# Editing an antibody Fv against a YafQ family toxin

The target is a type II toxin-antitoxin system YafQ family toxin.

Target sequence: MLKIEYQGQFKKDYKLALKRGCNPELLTEVISMLANEQELPEKYRDHNLMNSRSYKNARECHIQPDWLLIYQTNKDILTLKLLRTGSHSDLF

Starting Fv, numbered sequentially along each chain: VH: QVQLVQSGAEVKKPGASVKVSCKASGYTDDNVEINWVRQAPGQGLEWMGDIHQFFGVTQYDKKFQGRVTMTRDTSISTAYMELSRLRSDDTAVYYCARELSAGYQRRSLDVWGQGTTVTVSS VL: DIQMTQSPSFLSASVGDRVTITCRASQGISNGLAWYQQKPEKAPKRLIYAASNLQSGVPSRFSGSGSGTEFTLTISSLQPEDFATYYCQQGYKPPYTFGQGTKLEIK

Predicted starting complex, target first:
């Protein structure tokens, strides 16, 4: 299982999502799959972020249609880094 | 002064459930995992599972899958382990222990609670 | 599951002796091994992590070595407070299994 890492900005993002009524169990389910190196089901629309200056070497998936998770995996140190979460307009 | 302080000893009948608490103090970082390890009388240590303190993400040894539930309350820095459908062979000391290792595949337990004795007898 | 086997299960030694305890994994675990000391009616205490790193506050007479499947805990000059049970644990992949323990007794 990958080691999960995050910083203060991700914690702020998460708290804002909860305040907006997002169900944290949905995020927890996705994080669990990623930490266990499971391939995400199609419904999460997991993909590489292209041409992002703020999110280099990052992936994006959709917890819900307008609830995104921006993350990185580093296979050399086997770490799942959680960068941002929230709506598309908040993150871009 | 990093500490894990566990709830007191429990005596239970077969078929009951027990819930043990583990309160953390001396640190504020919630990017940690609380592991639960038990030790039957005169026996070795047995890893049961762990829970991430911020996210609540859990993993359990398959031996306990379906009987164990690990939860946490971030507002009071406390982890919980609940074991249901108790049997006499669940009599053990139950430890919580912190994992702070950053290294994948090198996980270990740097701080331990004092242990909680659970006795299951008819 | 990765099984951890300690050798010996019981060890009788005198103060001042050099003591070696071995731990073997059923498959390769790189350096993902820790050693714990447990005294009667006390919680375990971590001595060594990542096979060879000494935990802060643990006396330098304790050392760990090995990688892959075979690991060793060494106590260079046994002290009265070292009589305890010792456990290895693999931290490579879940479930994070322990060895059966080595009880170190006074001769």
């Amino acid at each position: 299982m990958l080691k999960i890492e995050y910083q203060g900005q991700f914690k702020k993002d998460y708290k804002l999502a909860l305040k907006r009524g997002c169900n944290p169990e949905l995020l927890t389910e996705v994080i669990s799959m990623l930490a266990n190196e499971q391939e995400l089901p199609e419904k999460y629309r997991d993909h590489n972020l292209m041409n992002s200056r703020s999110y280099k070497n990052a992936r994006e998936c959709h917890i819900q249609p307008d609830w995104l998770l921006i993350y990185q995996t580093n296979k050399d140190i086997l770490t799942l880094k959680l960068l941002r979460t929230g709506s598309h307009s908040d993150l871009f | 002064q990093v500490q894990l302080v566990q709830s007191g000893a429990e005596v239970k009948k077969p078929g009951a459930s027990v819930k043990v608490s583990c309160k953390a103090s001396g640190y504020t970082d919630d990017n940690v995992e609380i592991n639960w390890v038990r030790q039957a009388p005169g026996q070795g240590l047995e890893w049961m599972g762990d829970i991430h303190q911020f996210f609540g993400v859990t993993q359990y040894d398959k031996k306990f899958q379906g009987r164990v539930t690990m939860t946490r309350d971030t507002s009071i820095s406390t982890a919980y382990m609940e074991l249901s459908r108790l049997r006499s062979d669940d009599t053990a000391v139950y430890y919580c222990a912190r994992e702070l290792s950053a290294g994948y595949q090198r996980r270990s337990l740097d701080v331990w609670g004092q242990g909680t004795t659970v006795t299951v007898s008819s | 599951d990765i099984q951890m086997t300690q050798s010996p299960s019981f060890l009788s030694a005198s103060v001042g002796d050099r003591v070696t305890i071995t731990c073997r994994a059923s498959q390769g675990i790189s350096n993902g091994l820790a050693w714990y000391q447990q005294k009667p009616e006390k919680a375990p205490k971590r001595l060594i992590y990542a096979a060879s790193n000494l935990q802060s506050g643990v006396p330098s007479r304790f050392s760990g070595s090995g990688s892959g499947t075979e690991f060793t805990l060494t106590i260079s000059s046994l002290q009265p407070e070292d009589f305890a049970t010792y456990y290895c644990q693999q931290g490579y992949k879940p479930p994070y299994t322990f060895g059966q323990g080595t009880k170190l007794e006074i001769k």

All structures and outcomes here are computed rather than measured, with each effect judged by comparing predicted interfaces.

## Mutant 1

What happens when the starting design takes two VH edits, E to Y at position 33 and S to G at position 101?

Prediction: The mutant is expected to be a stronger binder and becomes the template for further edits. In CDR-H1, VH E33 only grazes target M1 and K3, whereas Y33 rests against target K3 and hydrogen-bonds to the I4 backbone. VH position 101, in CDR-H3, makes little contact either way, and VH N31 loses its own bond to that backbone. The tyrosine plausibly fits this strand better, but the pair does not separate the two effects.

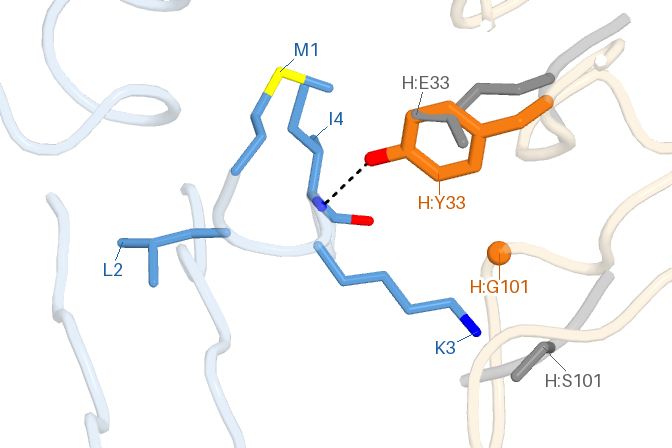
VH E to Y at position 33 and S to G at position 101 beside target M1, L2, K3 and I4, with old side chains gray, new ones orange and target residues blue. In every panel, a dashed line is a polar contact in that particular model; the text counts only contacts that most of the models share.

## Mutant 2

How do VH D to E at position 29 and T to P at position 58 fare together?

Prediction: The pair is predicted to be beneficial and is carried forward. VH position 29, in CDR-H1, has no consistent target contact in either model. In CDR-H2, proline gives up the threonine's faint contact with target M1 and N36. These contacts do not explain the gain.

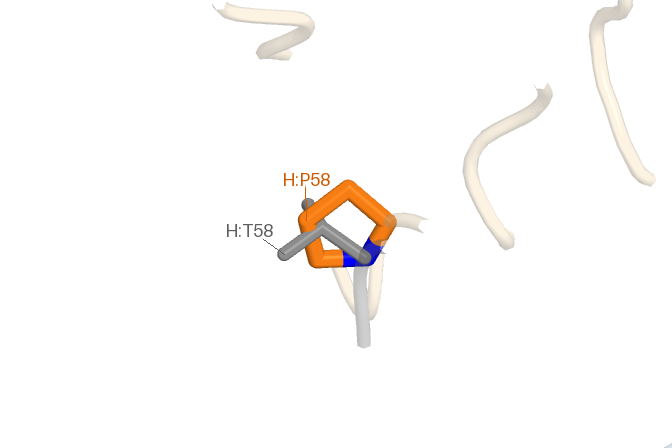
VH T to P at position 58, with no target residue near enough to draw.

## Mutant 3

Does VH A to T at position 102 make a difference?

Prediction: The edit is predicted to be neutral, so the template keeps alanine. This CDR-H3 position goes from no stable contact to a backbone hydrogen bond with target K3, without an apparent net benefit.

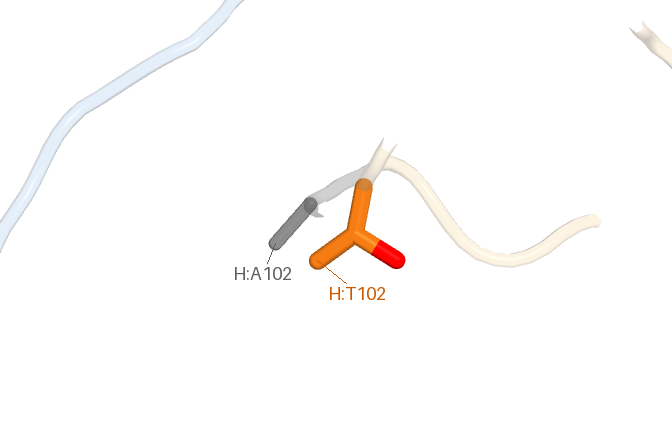
VH A to T at position 102, with no target residue in drawing range.

## Mutant 4

What follows from VH F to Q at position 54?

Prediction: A stronger binder is expected, and the edit joins the template. The CDR-H2 phenylalanine lies against target Y6 and Y14, while the more polar glutamine only brushes them. The reduced contact does not explain the improvement, though it suggests that the ring is dispensable.

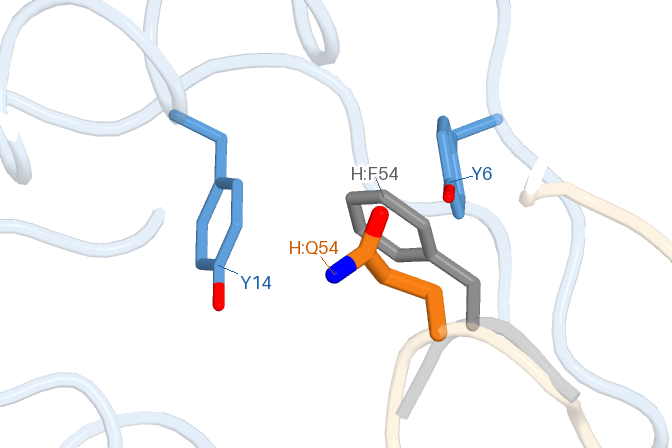
VH F to Q at position 54, beside target Y6 and Y14.

## Mutant 5

How does the template respond to VH G to H at position 101?

Prediction: The edit is predicted to be deleterious, and glycine stays. VH G101 skims target I4, E5 and Y6. The histidine makes a backbone hydrogen bond with target K3, and VH Y104 gains contact with target I77. These gains do not account for the loss; the loop may need glycine's small size or flexibility.

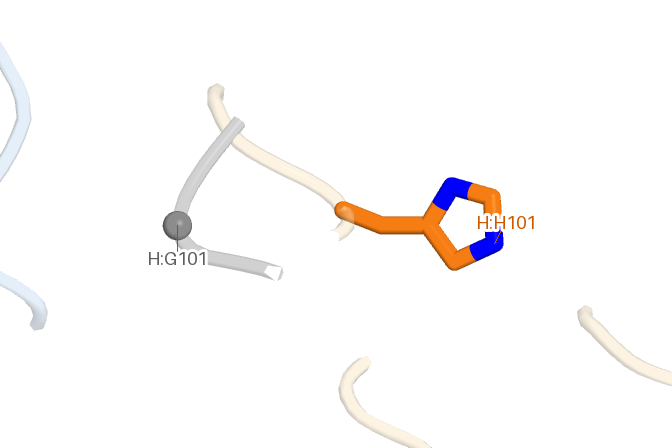
VH G to H at position 101, with the old binder laid onto the new pose.

## Mutant 6

What about VH H to Q at position 52 with E to L at position 99?

Prediction: This mutant is expected to be a weaker binder and is set aside. In CDR-H2, VH H52 sits against target I4 and Y6, but glutamine keeps only I4. In CDR-H3, uncharged leucine cannot replace the salt bridge from VH E99 to target K3. Either loss could be responsible.

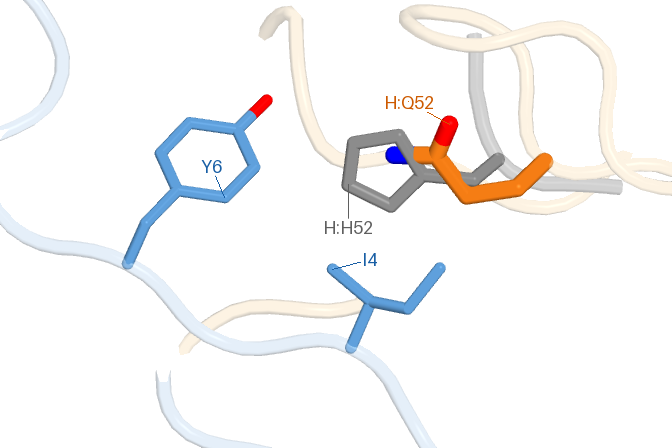
VH H to Q at position 52, beside target I4 and Y6.

## Mutant 7

What comes of VH Y to E at position 33 plus VL P to T at position 94?

Prediction: The combination is predicted to be deleterious, so the template stands. VH E33 forms a salt bridge with target K3 but lacks the tyrosine's packing and its bond to the target I4 backbone. In CDR-L3, VL P94 leans on target K3 and L78, whereas threonine contacts target M1 and bonds to its backbone.

The Fv also shifts: VH W47, F55 and V57 gain target M1, K11 and T28 respectively, while VH N31 loses target Y6, and VH H52 and F55 lose target I4. The new contacts apparently do not compensate.

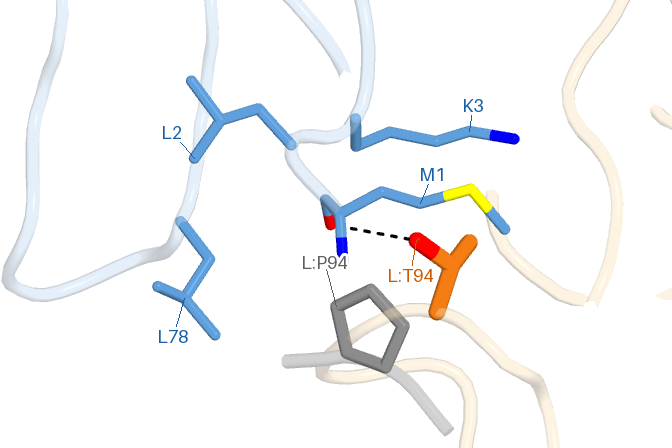
VL P to T at position 94, beside target M1, L2, K3 and L78.

## Mutant 8

How do VH Y to D at position 33 and R to K at position 107 affect the design?

Prediction: A much weaker binder is expected, and neither edit is kept. The short aspartate loses the tyrosine's hold on target K3 and I4. In CDR-H3, VH R107 lies along target K3, forms a salt bridge with E5, and hydrogen-bonds to T79 and the I77 backbone. Lysine merely grazes K3, perhaps because it lacks arginine's broad hydrogen-bonding group. The pose again shifts, shedding contacts with target I4 and Y6, and neither edit can be blamed alone.

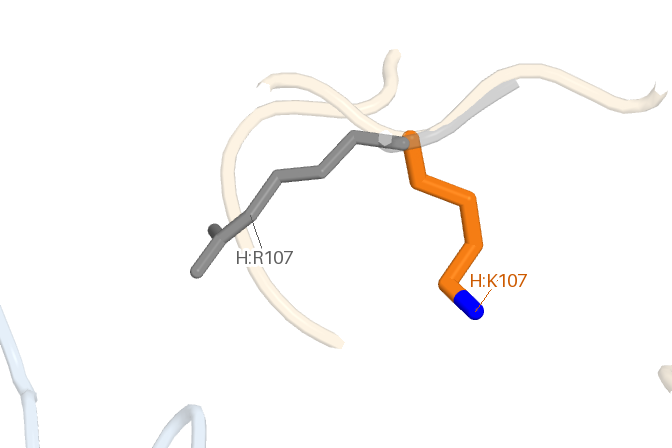
VH R to K at position 107, with the old binder overlaid on the new pose.

## Mutant 9

What is the effect of VH R to T at position 106?

Prediction: It is predicted to be deleterious, and arginine remains. VH R106, in CDR-H3, presses against target E5 and forms a salt bridge with it. Threonine only brushes target K3. Losing both reach and positive charge probably outweighs a new backbone hydrogen bond between VH F55 and target T28.

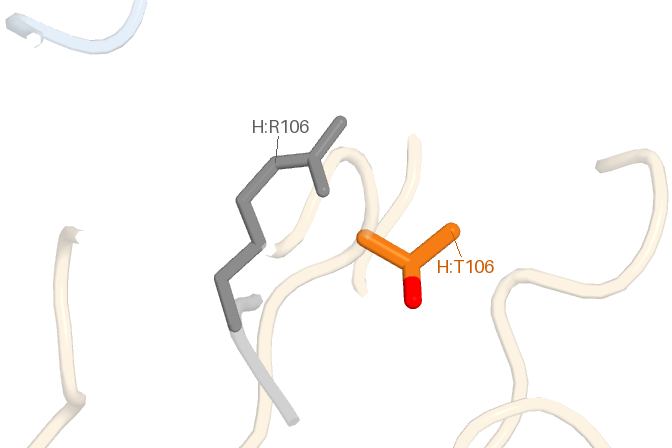
VH R to T at position 106, with the old binder placed on the new pose.

## Mutant 10

Where does VL Y to D at position 92 lead?

Prediction: The mutant is expected to be a weaker binder and is not adopted. The CDR-L3 tyrosine covers target I77, while aspartate scarcely reaches target L78. VH R107 also loses its packing against target K3. A small charged group seems a poor partner for these hydrophobic residues.

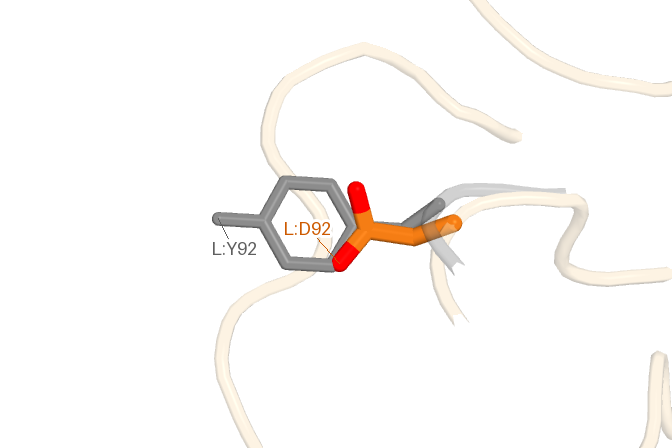
VL Y to D at position 92, with the old binder laid onto the new pose.

## Mutant 11

What does VL K to V at position 93 do?

Prediction: The effect is predicted to be neutral, leaving the template unchanged. Both CDR-L3 side chains rest on target L78, so the charge seems unnecessary. The pose shifts, trading some VH contacts with target I4 and Y6 for others with target K11 and T28. Such a shift need not be costly in itself.

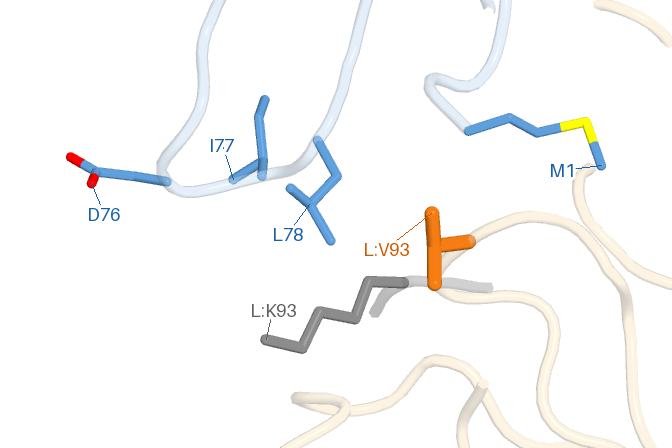
VL K to V at position 93, beside target M1, D76, I77 and L78.

## Mutant 12

How does VH Y to R at position 33 compare with the template?

Prediction: The edit is predicted to be strongly deleterious, and tyrosine stays. VH Y33 engages target K3 and the I4 backbone, but the mutant cannot be placed reliably, so its contacts are unknown. Repulsion between arginine and target K3 is one possibility. Mutants carrying acidic residues here also fall short, suggesting that the tyrosine's shape and hydrogen bond matter beyond charge.

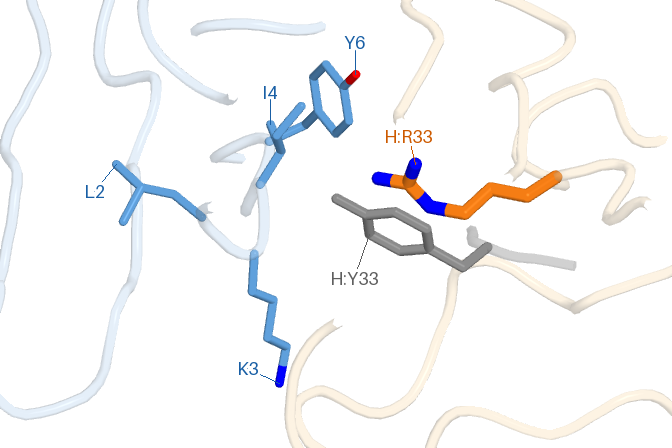
VH Y to R at position 33, with target L2, K3, I4 and Y6.

## Mutant 13

What if VH E to K at position 29 accompanies VH R to S at position 106?

Prediction: This is expected to be a far weaker binder, and both edits are dropped. In the current template, VH E29 forms a salt bridge with target K11, which the like-charged lysine cannot make. Serine gives up the bridge to target E5 and hardly meets K3. The pose shifts, leaving the positive charge of VH R107 near that of target K3. These electrostatic costs may add up.

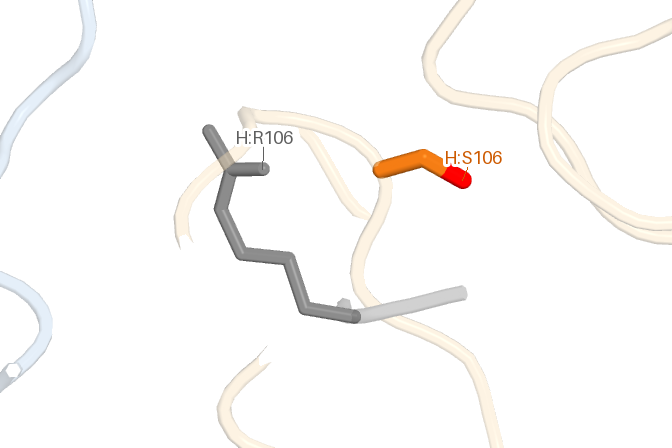
VH R to S at position 106, with the old binder overlaid on the new pose.

## Mutant 14

What results from VH F to M at position 55 and Q to Y at position 59?

Prediction: These CDR-H2 edits are predicted to be deleterious together and are not retained. VH F55 nestles among target I4, Y6, Y14, I31 and L82. Methionine keeps the last three, loses I4 and Y6, and adds target F10 and a backbone hydrogen bond with T28. VH position 59 contacts target M1 either way, while VH D30 and V57 gain target K11 and I31 respectively. The ring may fill this hydrophobic patch better, but its effect is not isolated.

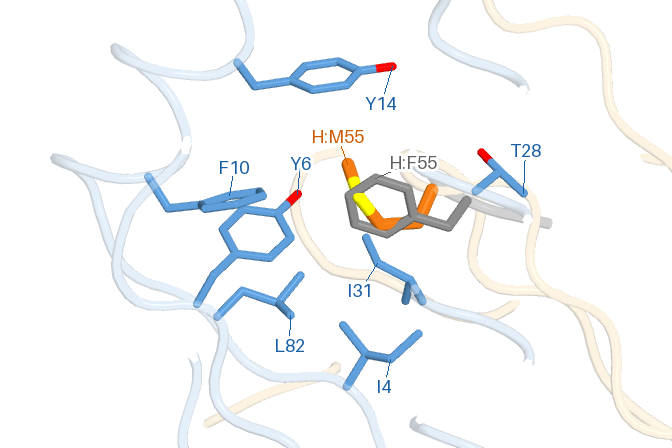
VH F to M at position 55, among target I4, Y6, F10, Y14, T28, I31 and L82.

## Mutant 15

How does the design fare with VH A to L at position 102 and R to P at position 106?

Prediction: A much weaker binder is expected, so the template is kept. Leucine swaps a glancing contact with target Y6 for one with E5. Proline removes the arginine's packing and salt bridge at target E5, although VH G103 gains a backbone hydrogen bond there. The lost bridge probably matters, and proline's rigidity or leucine's bulk may further strain CDR-H3.

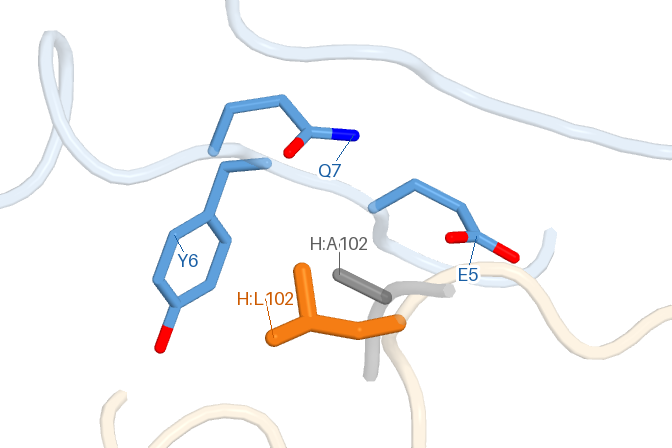
VH A to L at position 102, beside target E5, Y6 and Q7.

## The resulting design

The best design is mutant 4, expected to be a far stronger binder than the start, with a confidently modelled interface. Its edits are all in VH: D to E at position 29, E to Y at position 33, F to Q at position 54, T to P at position 58 and S to G at position 101.

Final sequence: VH: QVQLVQSGAEVKKPGASVKVSCKASGYTEDNVYINWVRQAPGQGLEWMGDIHQQFGVPQYDKKFQGRVTMTRDTSISTAYMELSRLRSDDTAVYYCARELGAGYQRRSLDVWGQGTTVTVSS VL: DIQMTQSPSFLSASVGDRVTITCRASQGISNGLAWYQQKPEKAPKRLIYAASNLQSGVPSRFSGSGSGTEFTLTISSLQPEDFATYYCQQGYKPPYTFGQGTKLEIK

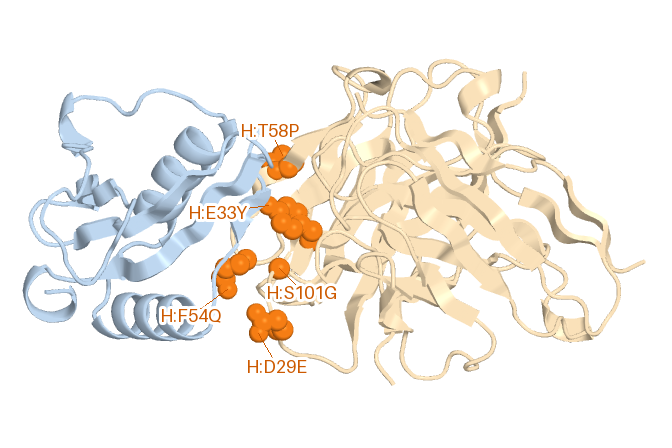
The whole final complex, with the target pale blue, the binder pale orange and side chains that differ from the start as orange spheres.

## What does this target want from a binder?

The predictions favor a close fit along the target strand from K3 to E5. Tyrosine at VH 33 supplies packing and a hydrogen bond to the strand's backbone. Acidic VH D50 and E99 pair with target K3, while VH R106 and R107 pair with target E5. Further along, VH E29 meets target K11.

Aromatic side chains are favored at the hydrophobic patches: VH H52 and F55 around target I4 and Y6, and VL Y92 on target I77. At VH 54, however, glutamine is preferred to phenylalanine, and at VH 101 glycine is preferred to histidine. Single edits support VH Y33, Q54, G101 and R106 and VL Y92; the other preferences rest on paired edits or modelled contacts.

The predictions argue against a charged residue at VH 33, aspartate at VL 92, and short uncharged replacements for VH R106, even when new contacts appear elsewhere.